The target is a cystatin domain-containing protein from Salvia: MTDPSPTLTPAKRVECEVVTHSDEPPKRLHQSLSEDVGSDSDTDALFESGVTGVVEAEEDSDGPVPVPDDLKNSEDYKKYLQLITESEGYDCGSFDFPYFDYIIAPATQTLIDRNSVYVSPALDDYNKLHNRKLVFDSIEKMNLQFAPSCYNKYFVTFKVKDMDDGAALKTFQCSFMTFINGPSFEQFREKPTQT

The starting design, our first template, is an 84-residue minibinder: SNKKYKVRLEFEDEDGERYLLDDTVKPRRNRSEIMKGERIDGSPAEIDVEILRSEDPESDEFLLLLFNNLTVIIDENKNIRAKR

The predicted pose of the binder on its target:
């Protein structure tokens, strides 16, 4: 994450190097503490939402999913690579590719609805930082890149009204990864003029 | 290393319909999918599941969002916490 390069996603796989090997006993605070010792009641309270169940963990031996060799040589793949490279992930076309790691593809409407909620708060932060008065208008499109072990990254193109410019519609772009505790933004900008 | 989790959950959707999800989740490889489960009467059902993971790569905590409504967090000790 530390070097959010604007040309970050060539269609080639980008290995995530966040994997640290501290092998640190993850007991991190497990608070063991709290939960174990009198947590029986807490467990029951959590299931008040009508959820009961059990979870068993095991090692996952699945490996990377590379771009298929026959796809690498196709004209569609070459067009796709050009689109995502030139747009920095915000344009990915409408190709019928099988899944491969790091593919950028249009998000489903369900994911668009679910992840659009992150845009307005970030726009508020942008307004404060840049002393602007932009008002969210609409989502134009959203792409998703799934990088196993690293991130789920969304690329959002959206419209805002610029209240310092007669409410003129301007096109903005933002990208963020989603995690349990919320999004982590990588980019937020007015869409560059492409000439 | 990545882990996978055999998850067996019984729960209700917004309309009070009860479901059983008994499937495998790979938090570092799955993001969102329709998982196959069953209603309590045994008939098959599709369950909309979004899977989120910790930003900390060493954490095994993950979250399931069921039917866009019910949040289920599985912590590093495999304890289950849920809320709407």
């Amino acid at each position: 994450m530390t070097d959010p390069s604007p040309t970050l996603t060539p269609a080639k796989r980008v290995e995530c190097e966040v994997v640290t090997h501290s092998d640190e006993p993850p007991k991190r605070l497990h608070q063991s503490l709290s939960e174990d010792v009198g947590s029986d009641s807490d467990t029951d309270a959590l299931f008040e939402s009508g959820v009961t169940g059990v979870v068993e963990a095991e090692e996952d031996s699945d490996g990377p999913v590379p771009v298929p060799d026959d796809l690498k040589n196709s004209e569609d793949y070459k067009k796709y690579l050009q689109l995502i490279t030139e747009s920095e992930g915000y344009d990915c076309g409408s190709f019928d590719f099988p899944y491969f790691d790091y593919i950028i593809a249009p998000a489903t409407q369900t994911l668009i609805d679910r992840n659009s909620v992150y845009v307005s708060p970030a726009l508020d932060d942008y307004n404060k930082l840049h002393n602007r008065k932009l008002v969210f208008d609409s989502i134009e499109k959203m792409n998703l890149q799934f990088a196993p072990s690293c991130y789920n990254k969304y690329f959002v193109t959206f419209k805002v009204k610029d209240m310092d410019d007669g409410a003129a519609l301007k096109t903005f772009q933002c990208s963020f990864m989603t995690f349990i505790n919320g999004p982590s933004f990588e980019q937020f900008r007015e869409k560059p003029t492409q000439t | 290393s990545n882990k996978k989790y055999k998850v067996r959950l019984e729960f209700e959707d917004e309309d009070g319909e009860r479901y059983l999800l008994d499937d495998t989740v790979k938090p570092r490889r799955n993001r969102s999918e329709i998982m196959k489960g069953e209603r309590i009467d045994g008939s098959p059902a599709e369950i909309d599941v979004e899977i989120l993971r910790s930003e900390d790569p060493e954490s095994d905590e993950f979250l399931l969002l069921l039917f866009n409504n019910l949040t289920v967090i599985i912590d590093e000790n495999k304890n289950i916490r849920a809320k709407r």

The binder's first strand pairs with the target's Thr52–Glu58 stretch, beside hydrophobic Val51 and Val55 and an acidic loop. Its fourth and fifth strands meet target Ile180 and the helix bearing Arg114. All structures and outcomes here are computed, and none is confirmed by experiment.

## Positions 48 and 65

What happens when the binder's fourth and fifth strands take Asp48 to Glu and Leu65 to Arg? The pair is predicted to improve binding and becomes the template. Longer Glu48 trades a salt bridge with target Arg114 for hydrogen bonds to target Thr108 and Thr110. These may outweigh placing Arg65 near the like-charged Arg114.

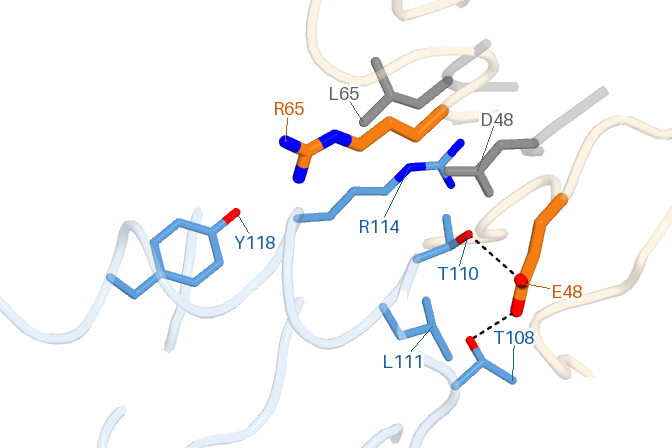
Asp48 to Glu and Leu65 to Arg, old side chains gray and new orange, with target Thr108, Thr110 and Arg114 in blue. Only one of the repeated predictions is pictured each time, with dashes for its possible hydrogen bonds; only those that persist from model to model count as bonds in the text.

## Positions 3, 9, 30 and 68

How about Lys3 to Phe, Leu9 to Thr, Asn30 to Met and Asn68 to Gln? Predicted affinity is far lower. Phe3 meets target Glu58 and Glu59, but loop residue 68 loses its hydrogen bond to target Arg114. The binder shifts, and first-strand packing against target Val51 and Val55 is lost, a plausible cost.

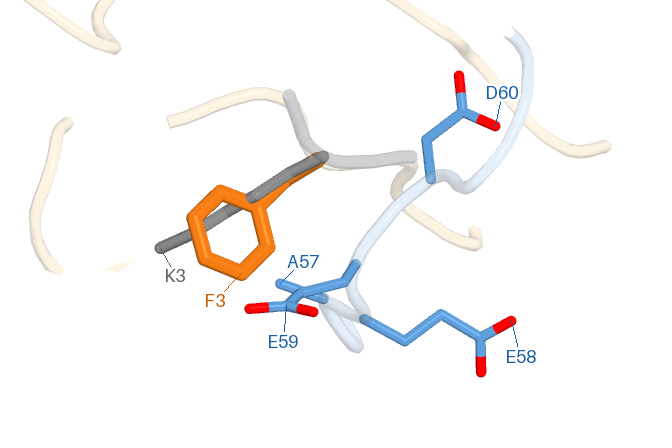
Lys3 to Phe beside target Glu58 and Glu59.

## Positions 80 and 82

Does the seventh strand gain from Ile80 to Met and Ala82 to Val? The calculation disfavors this variant. Val82 adds target Phe47, but Met80 keeps only target Gly53, giving up Val54 and Val55. That lost packing may matter in this template.

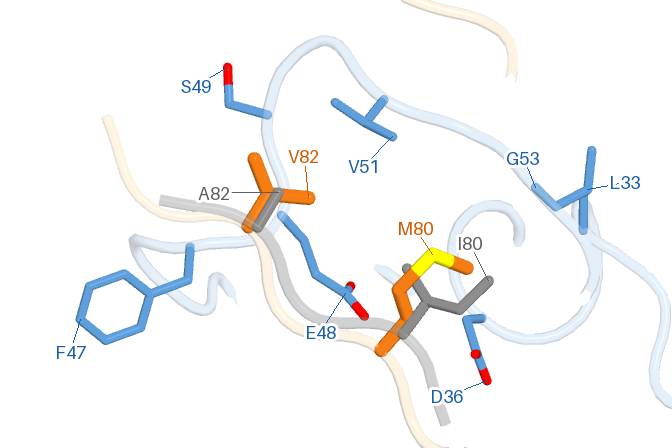
Ile80 to Met and Ala82 to Val near target Phe47, Val51 and Gly53.

## Positions 4, 6, 29 and 82

What follows from Lys4 to Tyr, Lys6 to Asp, Arg29 to Asn and Ala82 to Gln? They are predicted to impair binding. Positions 4 and 6 lose their backbone pairing with target Glu58 and Glu56, and the salt bridge to Glu58 disappears. Removing positive charge probably suits this acidic stretch poorly.

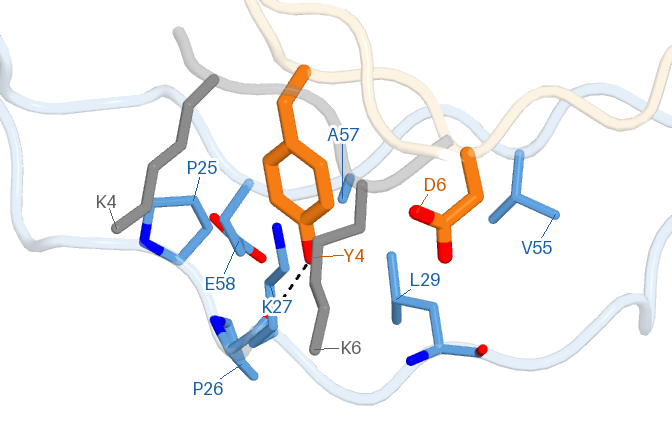
Lys4 to Tyr and Lys6 to Asp near target Val55 and Glu58.

## Positions 9, 29, 82 and 83

And Leu9 to Ile, Arg29 to Lys, Ala82 to Lys and Lys83 to Ile? The set is predicted to be deleterious. Lys29 forms a salt bridge with target Asp60, and Ile83 reaches target Leu33. However, binder Glu50 and Asn68 lose their bonds to target Arg114 as the binder moves, perhaps outweighing those gains.

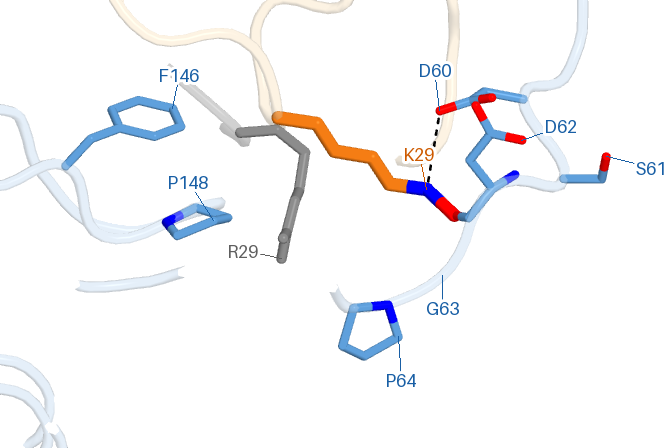
Arg29 to Lys beside target Asp60, Asp62 and Gly63.

## Positions 50, 52, 57 and 61

What would you expect of Glu50 to Ser, Leu52 to Phe, Pro57 to Leu and Glu61 to Asp? This variant is strongly disfavored by the calculation, which cannot place it reliably. In the template's fourth strand, Glu50 bonds to target Arg114, Asn115 and Tyr154, while Leu52 rests against target Thr178, Phe179 and Ile180. Serine may be too short and phenylalanine too bulky, though neither is tested alone.

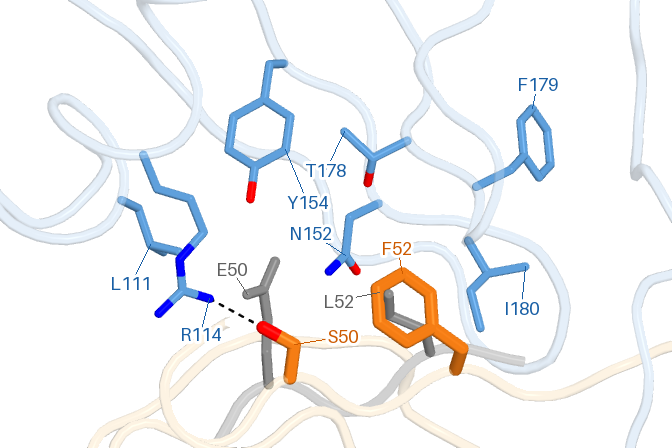
Leu52 to Phe and Glu50 to Ser with target Arg114, Tyr154 and Ile180.

## Positions 26, 63, 78 and 82

Where do Lys26 to Asn, Leu63 to Gly, Lys78 to Gly and Ala82 to Val lead? Predicted affinity is higher, making this the template. Loop residue Asn26 exchanges salt bridges for a hydrogen bond to target Asp60, and both glycines surrender packing. Val82 adds target Ser49 alongside Val51, and a shift brings binder Ile73 against target Ile180. Repositioning may help, but the contacts offer no clear explanation.

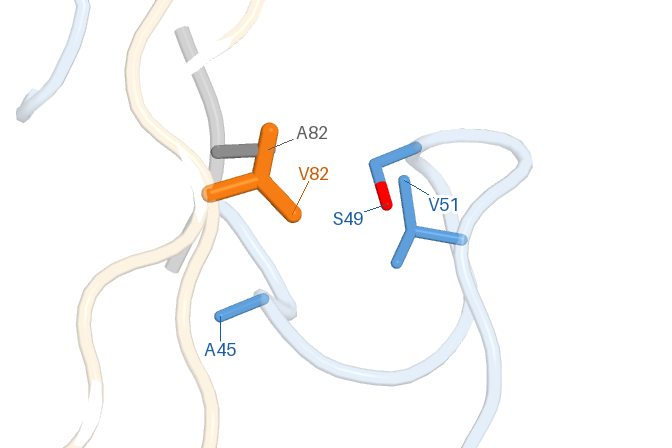
Ala82 to Val beside target Ser49 and Val51.

## Positions 8, 28, 65 and 80

How do Arg8 to Ser, Arg28 to Lys, Arg65 to Leu and Ile80 to Leu fare? Together they are predicted to impair binding. Positions 8 and 28 retain their backbone pairing, and residue 80 moves from target Leu46 to Gly53 and Val55. Leu65 cannot supply arginine's side-chain hydrogen bond to the backbone of target Arg114, one possible cause.

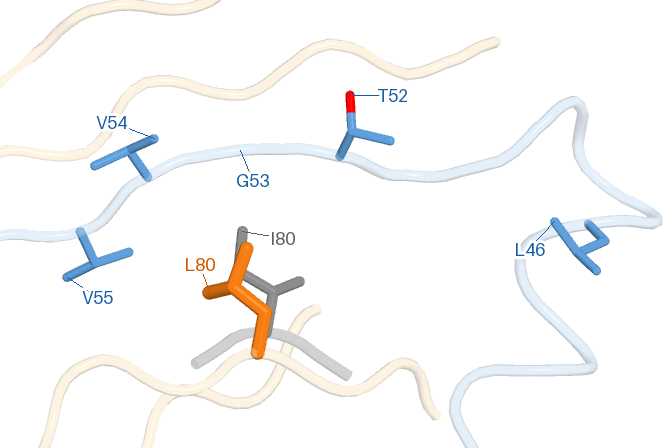
Ile80 to Leu near target Leu46, Gly53 and Val55.

## Positions 29, 30, 52 and 84

What of Arg29 to Met, Asn30 to His, Leu52 to Thr and Arg84 to Glu? Predicted affinity drops. Nonpolar Met29 forfeits the loop's salt bridge to target Asp101 and hydrogen bond to target Gly63, while smaller Thr52 no longer reaches target Thr178. Either loss could contribute.

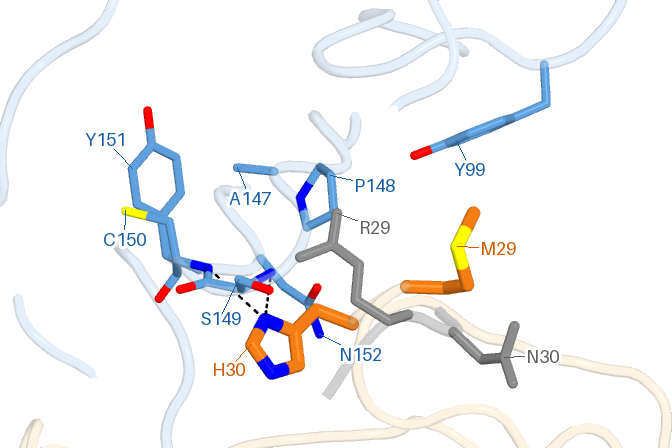
Arg29 to Met and Asn30 to His near target Tyr99 and Pro148.

## Positions 8, 9, 31 and 53

Do Arg8 to Glu, Leu9 to Phe, Arg31 to Tyr and Arg53 to Tyr change the picture? They are predicted to be about neutral, so the template stays. Phe9 covers target Val51 and Val55, and Tyr53 adds target Tyr151. Lost hydrogen bonds from binder Asn2 and Arg28 may offset this aromatic packing.

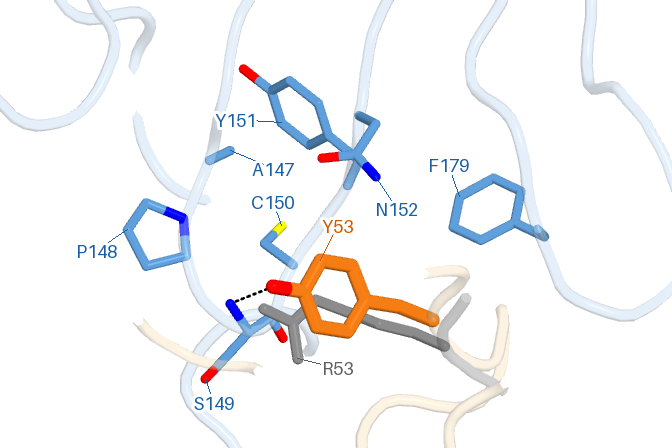
Arg53 to Tyr beside target Ser149, Cys150 and Tyr151.

## Positions 7, 8, 58 and 80

What comes of Val7 to Ile, Arg8 to Ser, Glu58 to Asp and Ile80 to Met? The calculation favors this variant, which becomes the template. Ile7 and Ser8 preserve their strand's contacts, Asp58 reaches target His21, and residue 80 leaves target Leu46 for Gly53 and Val55. As the binder resettles, its Phe11 regains target Val51 and its Glu50 regains the salt bridge to target Arg114. Met80 and Val82, disfavored together earlier, now coexist, suggesting that their effect depends on context.

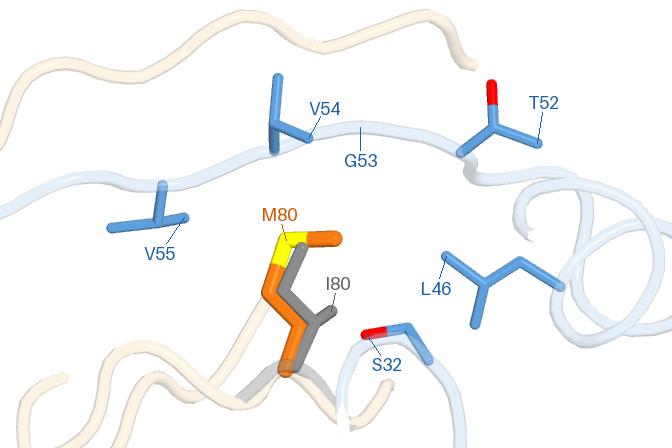
Ile80 to Met near target Leu46, Gly53 and Val55, with the old binder overlaid on the new pose.

## Positions 26 and 84

How does the template respond to two loop replacements, Asn26 to Arg and Arg84 to Val? The pair is predicted to be deleterious. Arg26 forms salt bridges with target Asp60 and Asp62, but Val84 loses a hydrogen bond to target Ser49, and the binder shifts. As with Lys26 earlier, charge pairing here seems to guarantee no advantage.

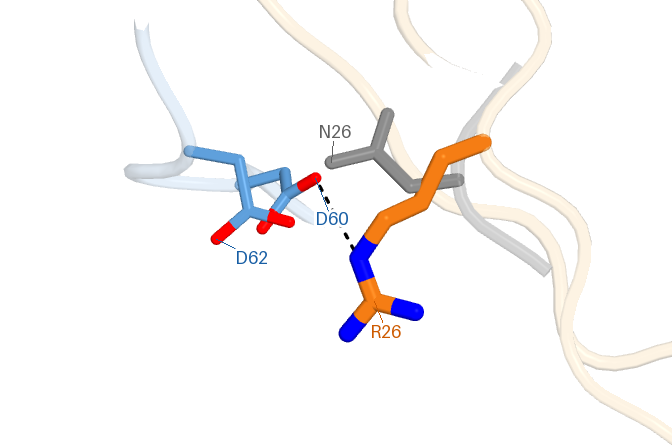
Asn26 to Arg beside target Asp60 and Asp62.

## Positions 11, 28, 30 and 66

What about Phe11 to Thr, Arg28 to Asn, Asn30 to Gln and Leu66 to Phe? Predicted affinity is essentially unchanged, and the template is kept. Asn28 adds a hydrogen bond to target Ser149, while positions 11 and 30 relinquish target Val51 and Pro148, respectively. Gains and losses may cancel.

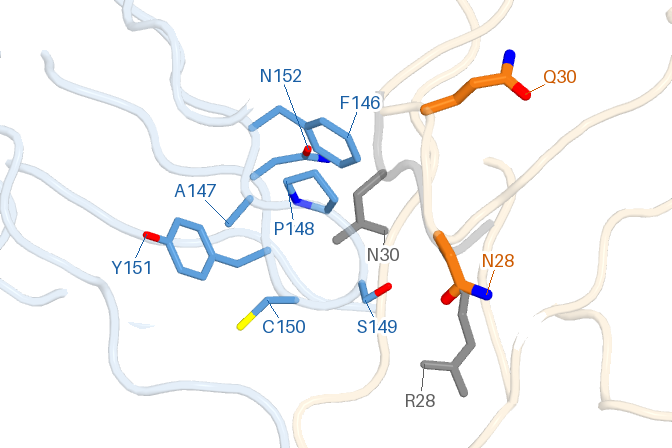
Arg28 to Asn and Asn30 to Gln near target Phe146, Pro148 and Ser149.

## Positions 53 and 55

Do Arg53 to Met and Glu55 to Lys make a difference? The variant is predicted to be roughly neutral and is not adopted. Met53 sheds arginine's side-chain contacts but keeps the backbone pairing with target Ile180, and Lys55 still lies against target Phe179. Position 53 may therefore contribute mainly through its backbone.

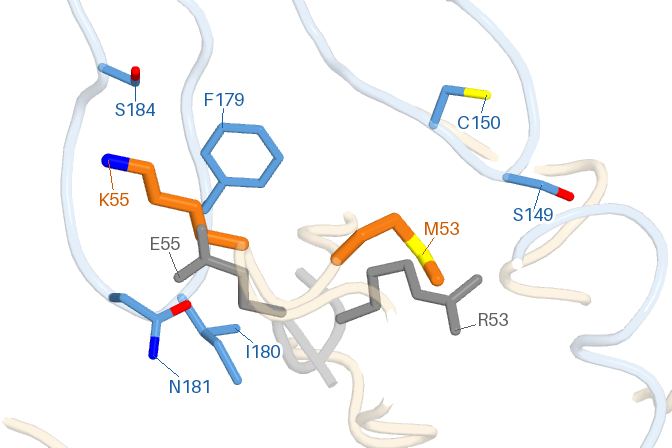
Arg53 to Met and Glu55 to Lys near target Phe179 and Ile180.

## Positions 11 and 48

What do Phe11 to His and Glu48 to Arg do? They are disfavored by the calculation. His11 lets go of target Val51, Arg48 lacks the hydrogen bond to target Thr108, and binder Glu50 loses its salt bridge. Reduced hydrophobic contact and extra positive charge near target Arg114 may both count.

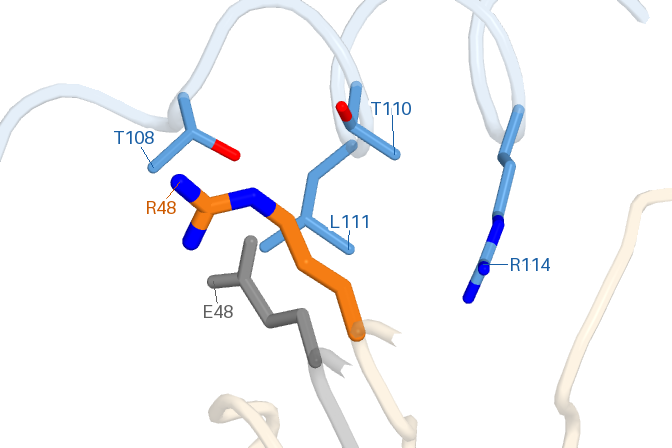
Glu48 to Arg near target Thr108, Thr110 and Arg114.

## What the target wants

The best design, with far higher predicted affinity than the start, combines Ile7, Ser8, Asn26, Glu48, Asp58, Gly63, Arg65, Gly78, Met80 and Val82: SNKKYKISLEFEDEDGERYLLDDTVNPRRNRSEIMKGERIDGSPAEIEVEILRSEDPDSDEFGLRLFNNLTVIIDENGNMRVKR

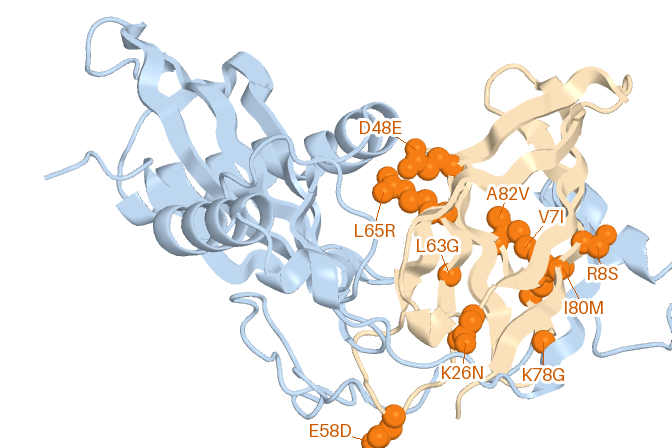
The final complex, target pale blue and binder pale orange, with replaced side chains as orange spheres.

The predictions favor a first strand that pairs with the target's backbone and keeps Lys4 and Lys6 near its acidic residues. Hydrophobic side chains at binder positions 7, 11, 80 and 82 cover target Val51 and Val55. At the target's helix, the favored binder offers glutamates at 48 and 50 and arginine at 65, with Leu52 against target Thr178–Ile180 and Arg29 by the acidic loop. Binder positions 8 and 53, which pair through their backbones, appear tolerant.

The predictions disfavor variants that strip positive charge from positions 4 and 6, replace Arg29, reverse the charge at 48, or disturb Glu50 and Leu52. Because the replacements come in groups, each single-position preference remains an inference.